Q: A methionine juts from a helix on the PpiC domain of PpiD, a periplasmic chaperone of Haemophilus ducreyi. Which antibody Fv starts out facing it?

Target: KGETHLAHIQLANEEKAKQVAEALKQGTDFAMLANDTSTDSLSAQQGGDLGWTKAGIFPEIFEQTANALAINEVSEPVKVDNNYHIIKVLD

Starting design: VH: QVQLVQSGAEVKKPGASVKVSCKASGYSITFFENNWVRQAPGQGLEWMGWILPGLDLINYAQKVQGRVTMTADTSTSTAYMDLRSLRSDDTAVYYCARFPGQRKDSETRGKSVWGQGTTVTVSS VL: DIVMTQTPLSLSVTPGQPASISCKSSQSLVDRDGDNQLYWYLQKPGQPPQLLIYEASNRASGVPDRFSGSGSGTDFTLKISRVEAEDVGIYYCMQRVQLPYTFGQGTKVEIK

This is the structural model for those sequences.
């Protein structure tokens, strides 16, 4: 398929990722949390927005997780290399 | 029952500080934005900031940045707002509030909880 | 900061008649998910604000169906189809699309 519009929050450890996931579950805005908590400083400034992306851009586990999500769905924390990611499909 | 109960009215002199408490019952404050909003006599509502205790996140409105400290004690489910260097134009009713969840799948979507308000009067 | 402008600032209504309140924002209130982050509150005399409408058009639980919200982007309207004595108070719109969260200046509704 073509491109997906993705966002993420990157976190350094599992405990922080679980806490951010809980705040998301309680209704806190994803973009605001990305801005305030994500260690990916470039996308954090854009609310976690990674832009429109094609297959093969991200590590396999990241892309597999994203491909399983519906539009506006937010993943559970997933370990990618040495970081944890919470992934959202925007479009 | 979900509710927010605030500490009582305060009368202060210019230059002093005030600390208002806001105790939640019926839910845990840990992973919510705990907002503070004030309302000067005869005036509208002004957002001051929020604290999200479980993430150690705080956002202050620029107008009060430098004079306000927001803290929380999650073991007692109590949020605090400390406003320093009080001026007469800080005279207001101070509210704590939990705003509606912004995700469509949130249980708090469409729900808002406000404390009863704490009147702070600053006069010489 | 997003400026929220309400009109009118004061409204005197005969019981049973409709009322309409406008809220205009200086910037779009559409968030990244496509939702309007516009909320209507009623502050009755001596009480804290209470939520009436969330995300521009959805009534909060327990709010009578005579209240309705509409609009998108920068133009929003709250309508009361038949004003009752219990509807007296000050109505505020609030945006939550970006910090700082901001309110309109309020619309006082009275019964004449």
């Amino acid at each position: 398929k073509g491109e997906t519009h993705l966002a993420h929050i990157q976190l350094a450890n599992e405990e922080k990722a679980k806490q951010v996931a809980e705040a998301l579950k309680q209704g806190t805005d994803f973009a605001m949390l990305a801005n305030d908590t994500s260690t990916d400083s470039l996308s954090a400034q854009q609310g976690g927005d990674l832009g429109w992306t094609k297959a093969g851009i991200f590590p396999e586990i990241f892309e597999q997780t994203a491909n399983a999500l519906a539009i506006n769905e937010v993943s559970e924390p997933v370990k990618v290399d040495n970081n944890y990611h919470i992934i959202k499909v925007l479009d | 029952q979900v509710q927010l109960v605030q500490s009582g009215a305060e009368v202060k002199k210019p230059g002093a500080s005030v600390k208002v408490s806001c105790k939640a019952s019926g839910y845990s404050i840990t992973f919510f934005e705990n907002n503070w909003v004030r309302q000067a006599p005869g005036q509208g509502l002004e957002w001051m900031g929020w604290i999200l205790p479980g993430l150690d996140l705080i956002n202050y409105a620029q107008k009060v940045q430098g004079r306000v400290t927001m803290t929380a004690d999650t073991s007692t489910s109590t949020a605090y707002m400390d406003l320093r260097s009080l001026r007469s134009d800080d005279t207001a009713v101070y509210y704590c509030a939990r705003f509606p969840g912004q995700r469509k799948d949130s249980e708090t979507r469409g729900k808002s909880v406000w404390g009863q308000g704490t009147t702070v009067t600053v006069s010489s | 900061d997003i400026v929220m402008t309400q009109t009118p600032l004061s409204l005197s209504v005969t019981p049973g008649q409709p009322a309409s309140i406008s809220c205009k924002s200086s910037q779009s209130l559409v968030d990244r998910d496509g939702d309007n982050q516009l909320y209507w509150y009623l502050q009755k005399p001596g009480q804290p604000p209470q939520l009436l409408i969330y995300e521009a058009s959805n009534r909060a639980s327990g709010v009578p169906d005579r209240f309705s919200g509409s609009g998108s982007g920068t133009d929003f309207t709250l309508k009361i189809s038949r004003v009752e004595a219990e509807d007296v108070g000050i109505y505020y719109c609030m945006q939550r699309v970006q910090l700082p969260y901001t309110f309109g200046q309020g619309t006082k509704v009275e019964i004449k």

A: In this Fv, heavy W50, light L99 and light Y101 gather around that methionine, target M32. Numbering runs sequentially along each chain. All structures and binding outcomes here come from computation, and none is measured.

Q: For the first round, does light D33T improve, impair or maintain binding?

A: It likely impairs it severely. Light D33 forms a salt bridge with target K88, and with threonine the complex cannot be modelled reliably. Losing the charge that pairs with the lysine is a plausible cause.

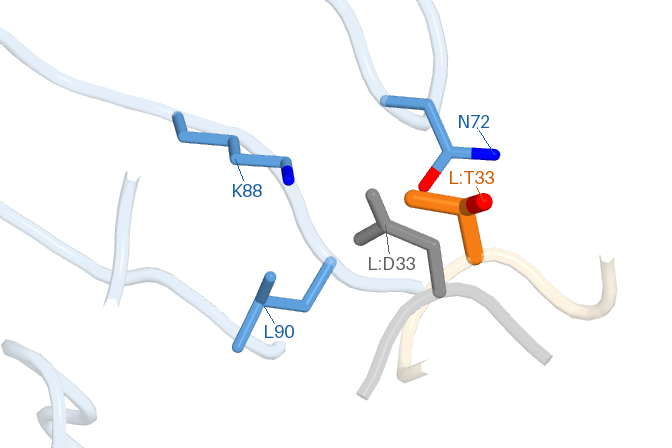
Light D33T near target N72, K88 and L90, with the old side chain gray, the new one orange and target residues blue. In every panel, a dashed line is a polar contact in that particular model; the description keeps to bonds found in a majority of the models.

Q: Would heavy F31L leave binding unaffected?

A: No, predicted binding drops. The ring in CDR-H1 lies against target Q19, E22 and A23, while the leucine variant has no dependable placement. A smaller side chain probably covers this helix face less well.

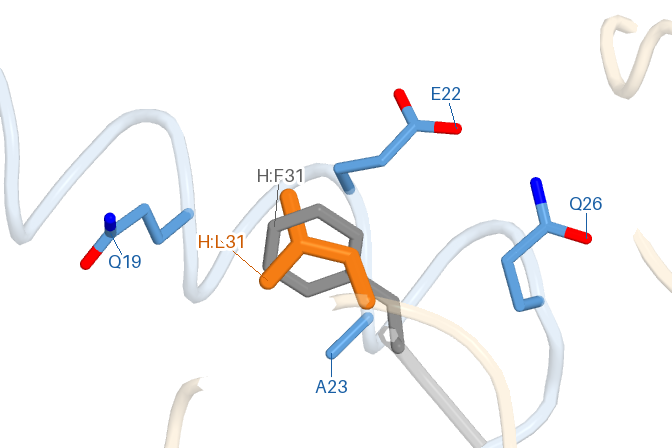
Heavy F31L beside target Q19, E22, A23 and Q26.

Q: Is heavy L57I worth pursuing?

A: No, it is expected to bind worse. Heavy L57 rests on target D36 and T37, and isoleucine leaves the docking uncertain. The two are equally large, so branching nearer the backbone may be the problem.

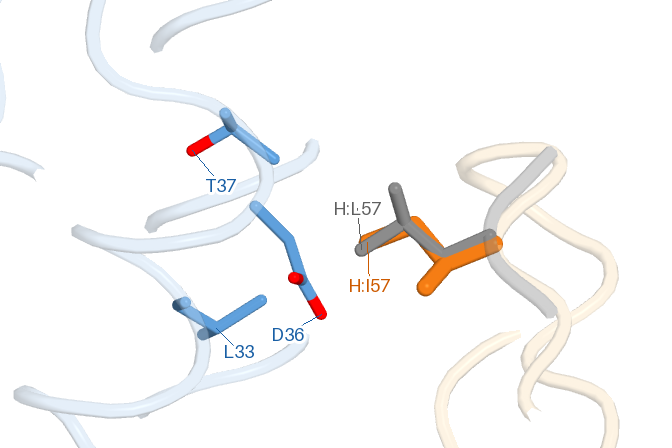
Heavy L57I with target L33, D36 and T37.

Q: After light L99H, does binding go down?

A: No, it is predicted to rise, and this becomes the working design. Histidine leans on target M32 as leucine does. Meanwhile heavy L52 loses target A23, heavy L57 loses target T37, and heavy N59 loses its hydrogen bond to target D36. These contacts do not explain the gain.

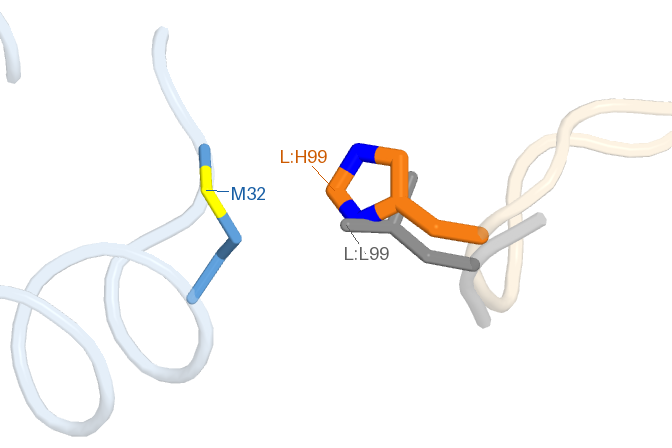
Light L99H next to target M32.

Q: What is the estimate for heavy G101Y?

A: Likely a severe loss of binding. This CDR-H3 glycine only grazes target Q26 and G27, and tyrosine yields no trustworthy complex. There may be no room for a side chain.

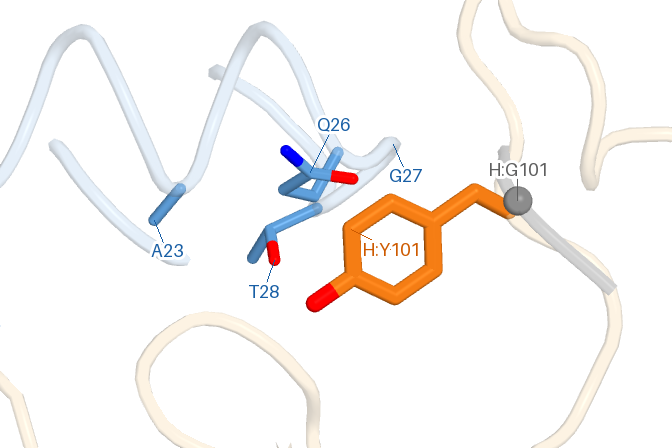
Heavy G101Y laid onto the earlier design's pose, with target A23, Q26, G27 and T28.

Q: Is binding indifferent to heavy L52I together with light D33E?

A: No, predicted binding falls sharply. Isoleucine brushes target T28, as leucine does, and also M32. Glutamate keeps the salt bridge and lies against target K88, while heavy F31 gains a backbone hydrogen bond to target T28. Nothing here explains the fall, and neither change can be singled out.

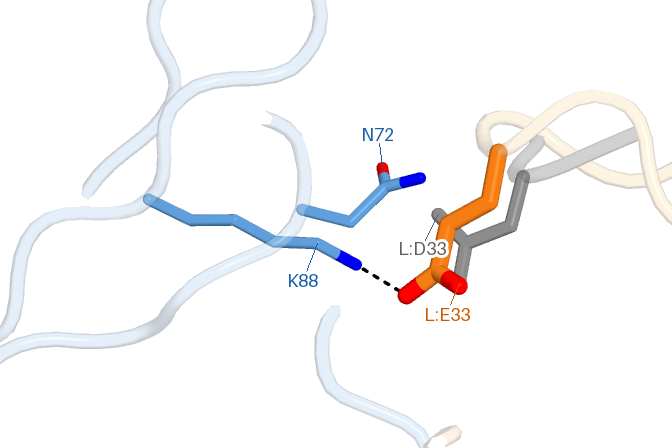
Light D33E, one of the paired changes, near target N72 and K88.

Q: Does heavy R109Y merit keeping?

A: Yes, modelled binding improves, and it joins the working design. Neither residue touches the target steadily. Backbone hydrogen bonds appear from heavy L55 to target K16 and from heavy R103 to target G27, though light D33 also nears the like-charged target D29. The benefit may be indirect, through the shape of CDR-H3.

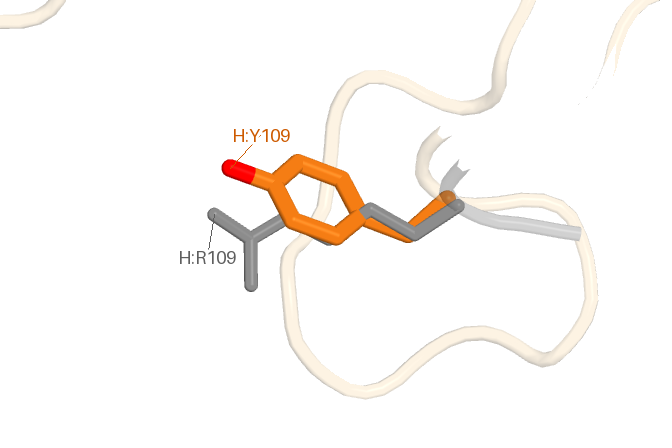
Heavy R109Y, with no target residue close enough to draw.

Q: Does binding decline with light H99Y?

A: No, it stays about level in the prediction, so histidine remains. By now histidine only skims target M32, as does tyrosine, which may be why the swap matters little. The backbone bond from heavy L55 to target K16 disappears without evident cost.

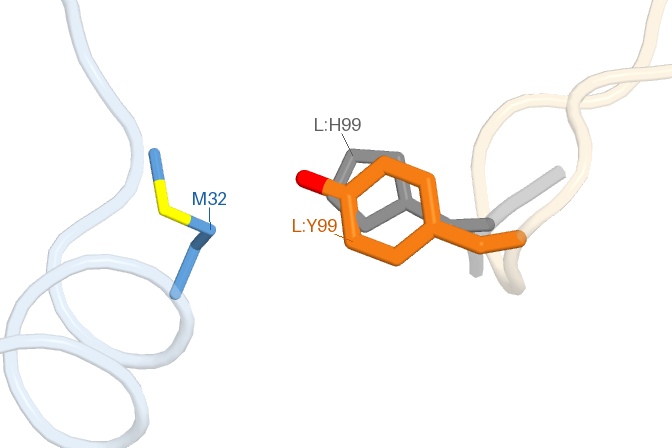
Light H99Y beside target M32.

Q: Does heavy L55D help, harm or preserve binding?

A: It likely harms it badly. Leucine sits against target Q19 and V20, with a backbone bond to K16, whereas aspartate gives no reliable arrangement. Burying a charge against the valine is probably costly, even with a lysine nearby.

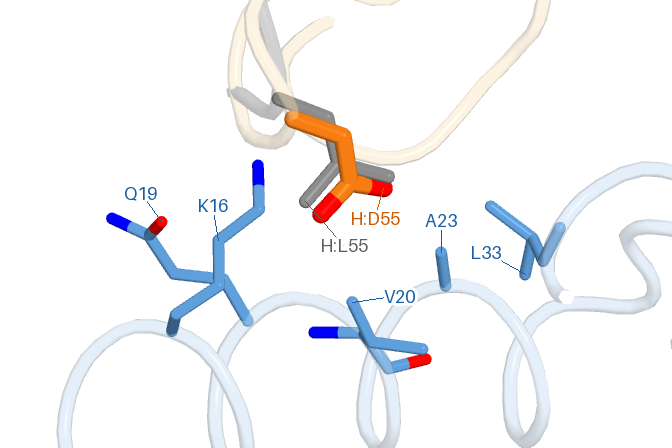
Heavy L55D among target K16, Q19, V20, A23 and L33.

Q: Would heavy D105N plus heavy T108S leave binding as it is?

A: No, predicted binding rises, and both enter the working design. Serine keeps threonine's hydrogen bond to the backbone of target Q26, and neither residue at heavy 105 makes a lasting target contact. The contacts leave the gain unexplained.

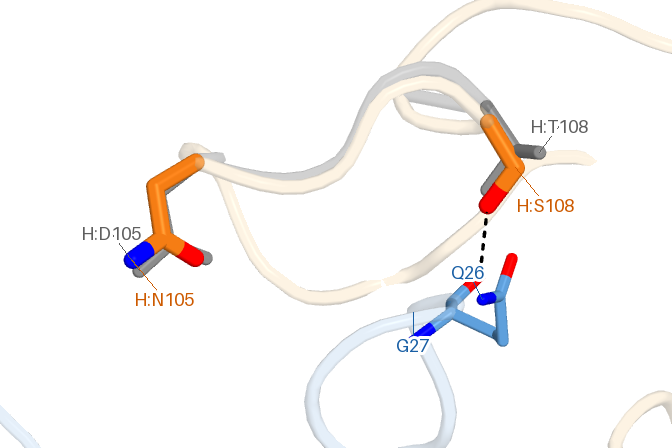
Heavy T108S and D105N, with target Q26 and G27.

Q: Is the reversal, heavy S108T, worth taking?

A: Not for binding, which is computed to be about the same, so serine stays. Either hydroxyl can bond to the backbone of target Q26. This points to heavy D105N as the source of the previous gain, perhaps because it removes a negative charge from the loop.

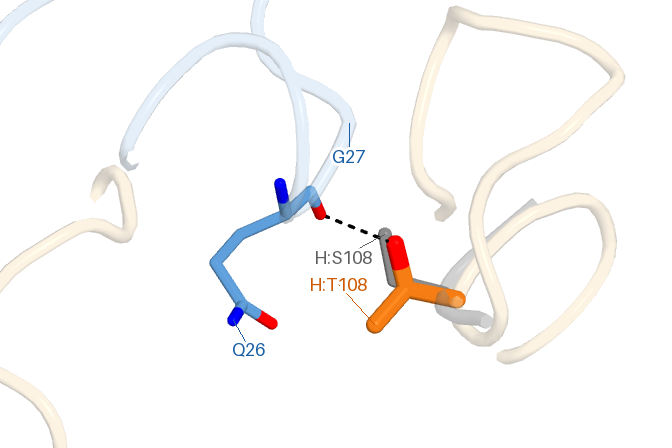
Heavy S108T near target Q26 and G27.

Q: With heavy Q102Y and light R32Y, does binding weaken?

A: Yes, greatly, by prediction. The heavy tyrosine keeps the backbone bond to target G27 and the contact with D29, adding T28. The light tyrosine keeps the contacts with target Q46 and G47, adding A31. However, heavy R103 loses target T28 and its backbone bond to G27. The rings may disturb that loop fit, but their effects cannot be separated.

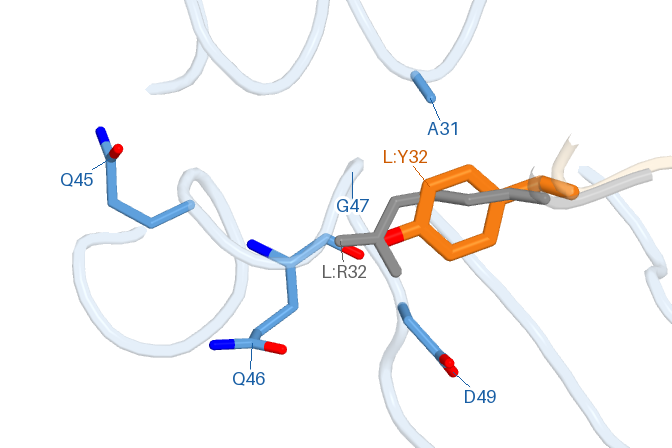
Light R32Y, one of the paired changes, with target A31, Q45, Q46, G47 and D49.

Q: How should heavy G54N affect binding?

A: It likely impairs it greatly. Glycine scarcely reaches target Q19, while asparagine hydrogen-bonds to its backbone. But heavy F31 trades target Q19 for Q26, and heavy R103 loses its backbone bond to target G27. The added side chain seems to shift the wider interface.

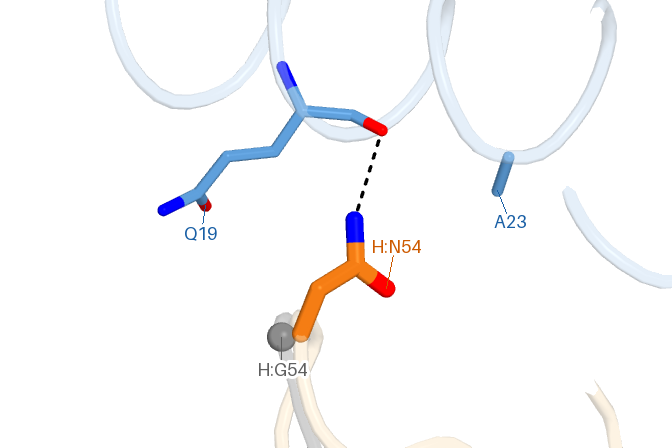
Heavy G54N beside target Q19 and A23.

Q: Is heavy L52H neutral for binding?

A: No, a steep drop is predicted. Leucine has only slight contact with target T28, yet histidine leaves the binding position unresolved. The contacts say little, though a polar ring may fit this spot poorly.

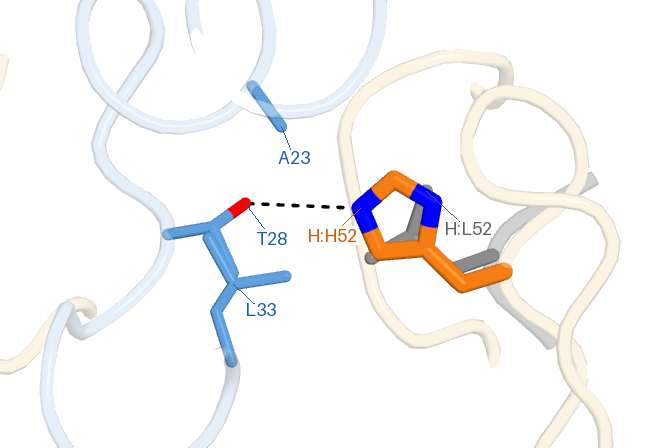
Heavy L52H near target A23, T28 and L33.

Q: Is heavy G54V worth following up?

A: No, its expected binding is far worse. Valine presses on target Q19, which glycine hardly meets, and heavy F31 and L55 both lose that residue. Heavy R103 again loses its backbone bond to target G27. New contacts from heavy F31 and S106 to target Q26, and heavy L55 to target K16, do not compensate. Polar or not, a side chain here appears to displace its neighbours.

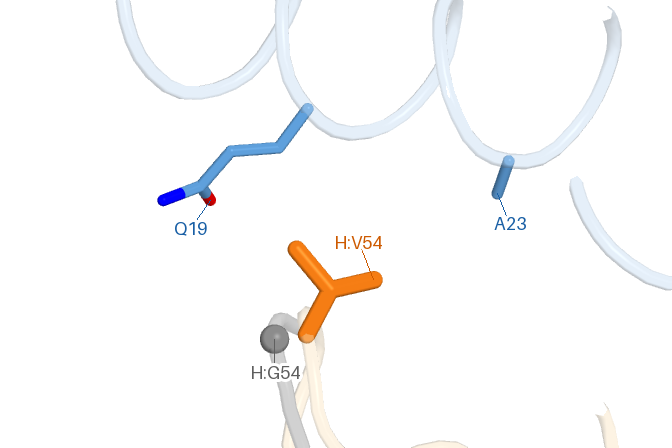
Heavy G54V with target Q19 and A23.

Q: Does heavy G101K lower binding?

A: Yes, predicted binding plunges. Glycine lightly touches target G27, and lysine, like tyrosine, gives no credible complex. That suggests a need for glycine's small size or backbone flexibility.

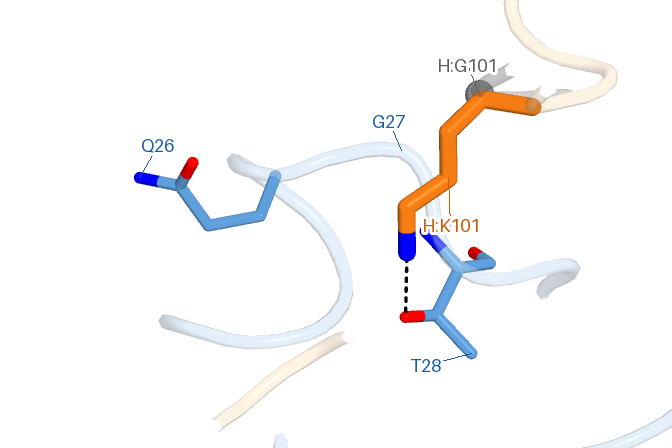
Heavy G101K near target Q26, G27 and T28.

Q: Which design comes out best overall?

A: The one carrying light L99H and heavy D105N, T108S and R109Y. It is predicted to bind far better than the start, with a confidently modelled interface.

Final design: VH: QVQLVQSGAEVKKPGASVKVSCKASGYSITFFENNWVRQAPGQGLEWMGWILPGLDLINYAQKVQGRVTMTADTSTSTAYMDLRSLRSDDTAVYYCARFPGQRKNSESYGKSVWGQGTTVTVSS VL: DIVMTQTPLSLSVTPGQPASISCKSSQSLVDRDGDNQLYWYLQKPGQPPQLLIYEASNRASGVPDRFSGSGSGTDFTLKISRVEAEDVGIYYCMQRVQHPYTFGQGTKVEIK

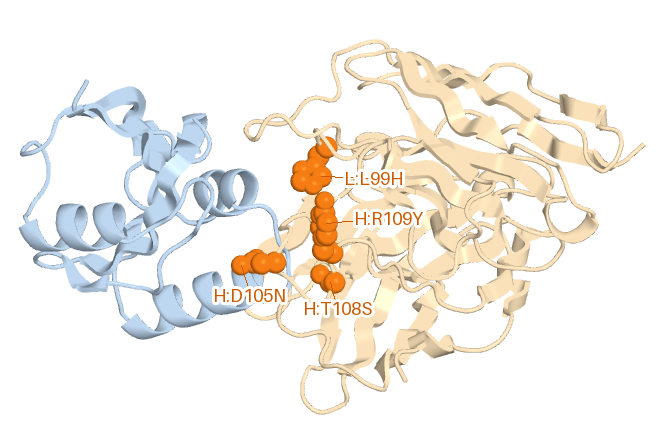
The final complex, with the target pale blue, the binder pale orange and side chains that differ from the start as orange spheres.

Q: What does this target want from a binder?

A: The predictions favor nonpolar cover for its helices: aromatic heavy F31 over target Q19, E22 and A23, and leucines at heavy 55 against target V20 and heavy 57 against target D36. Heavy F32 on target Q26 and heavy W50 on target M32 also contribute contacts, though neither is varied.

CDR-H3 holds target L24, Q26 and G27 through hydrogen bonds to their backbone, using heavy Q102, R103 and a small hydroxyl residue at heavy 108. Light R32 bonds to the backbone of target Q46, and light D33 supplies the acid for target K88. Away from firm contact, the predictions prefer histidine or tyrosine at light 99, asparagine at heavy 105 and tyrosine at heavy 109.

They disfavor side chains in place of the glycines at heavy 54 and 101, an acid at heavy 55, histidine at heavy 52, threonine at light 33, and extra contacts that come at the expense of heavy R103's hold on target G27.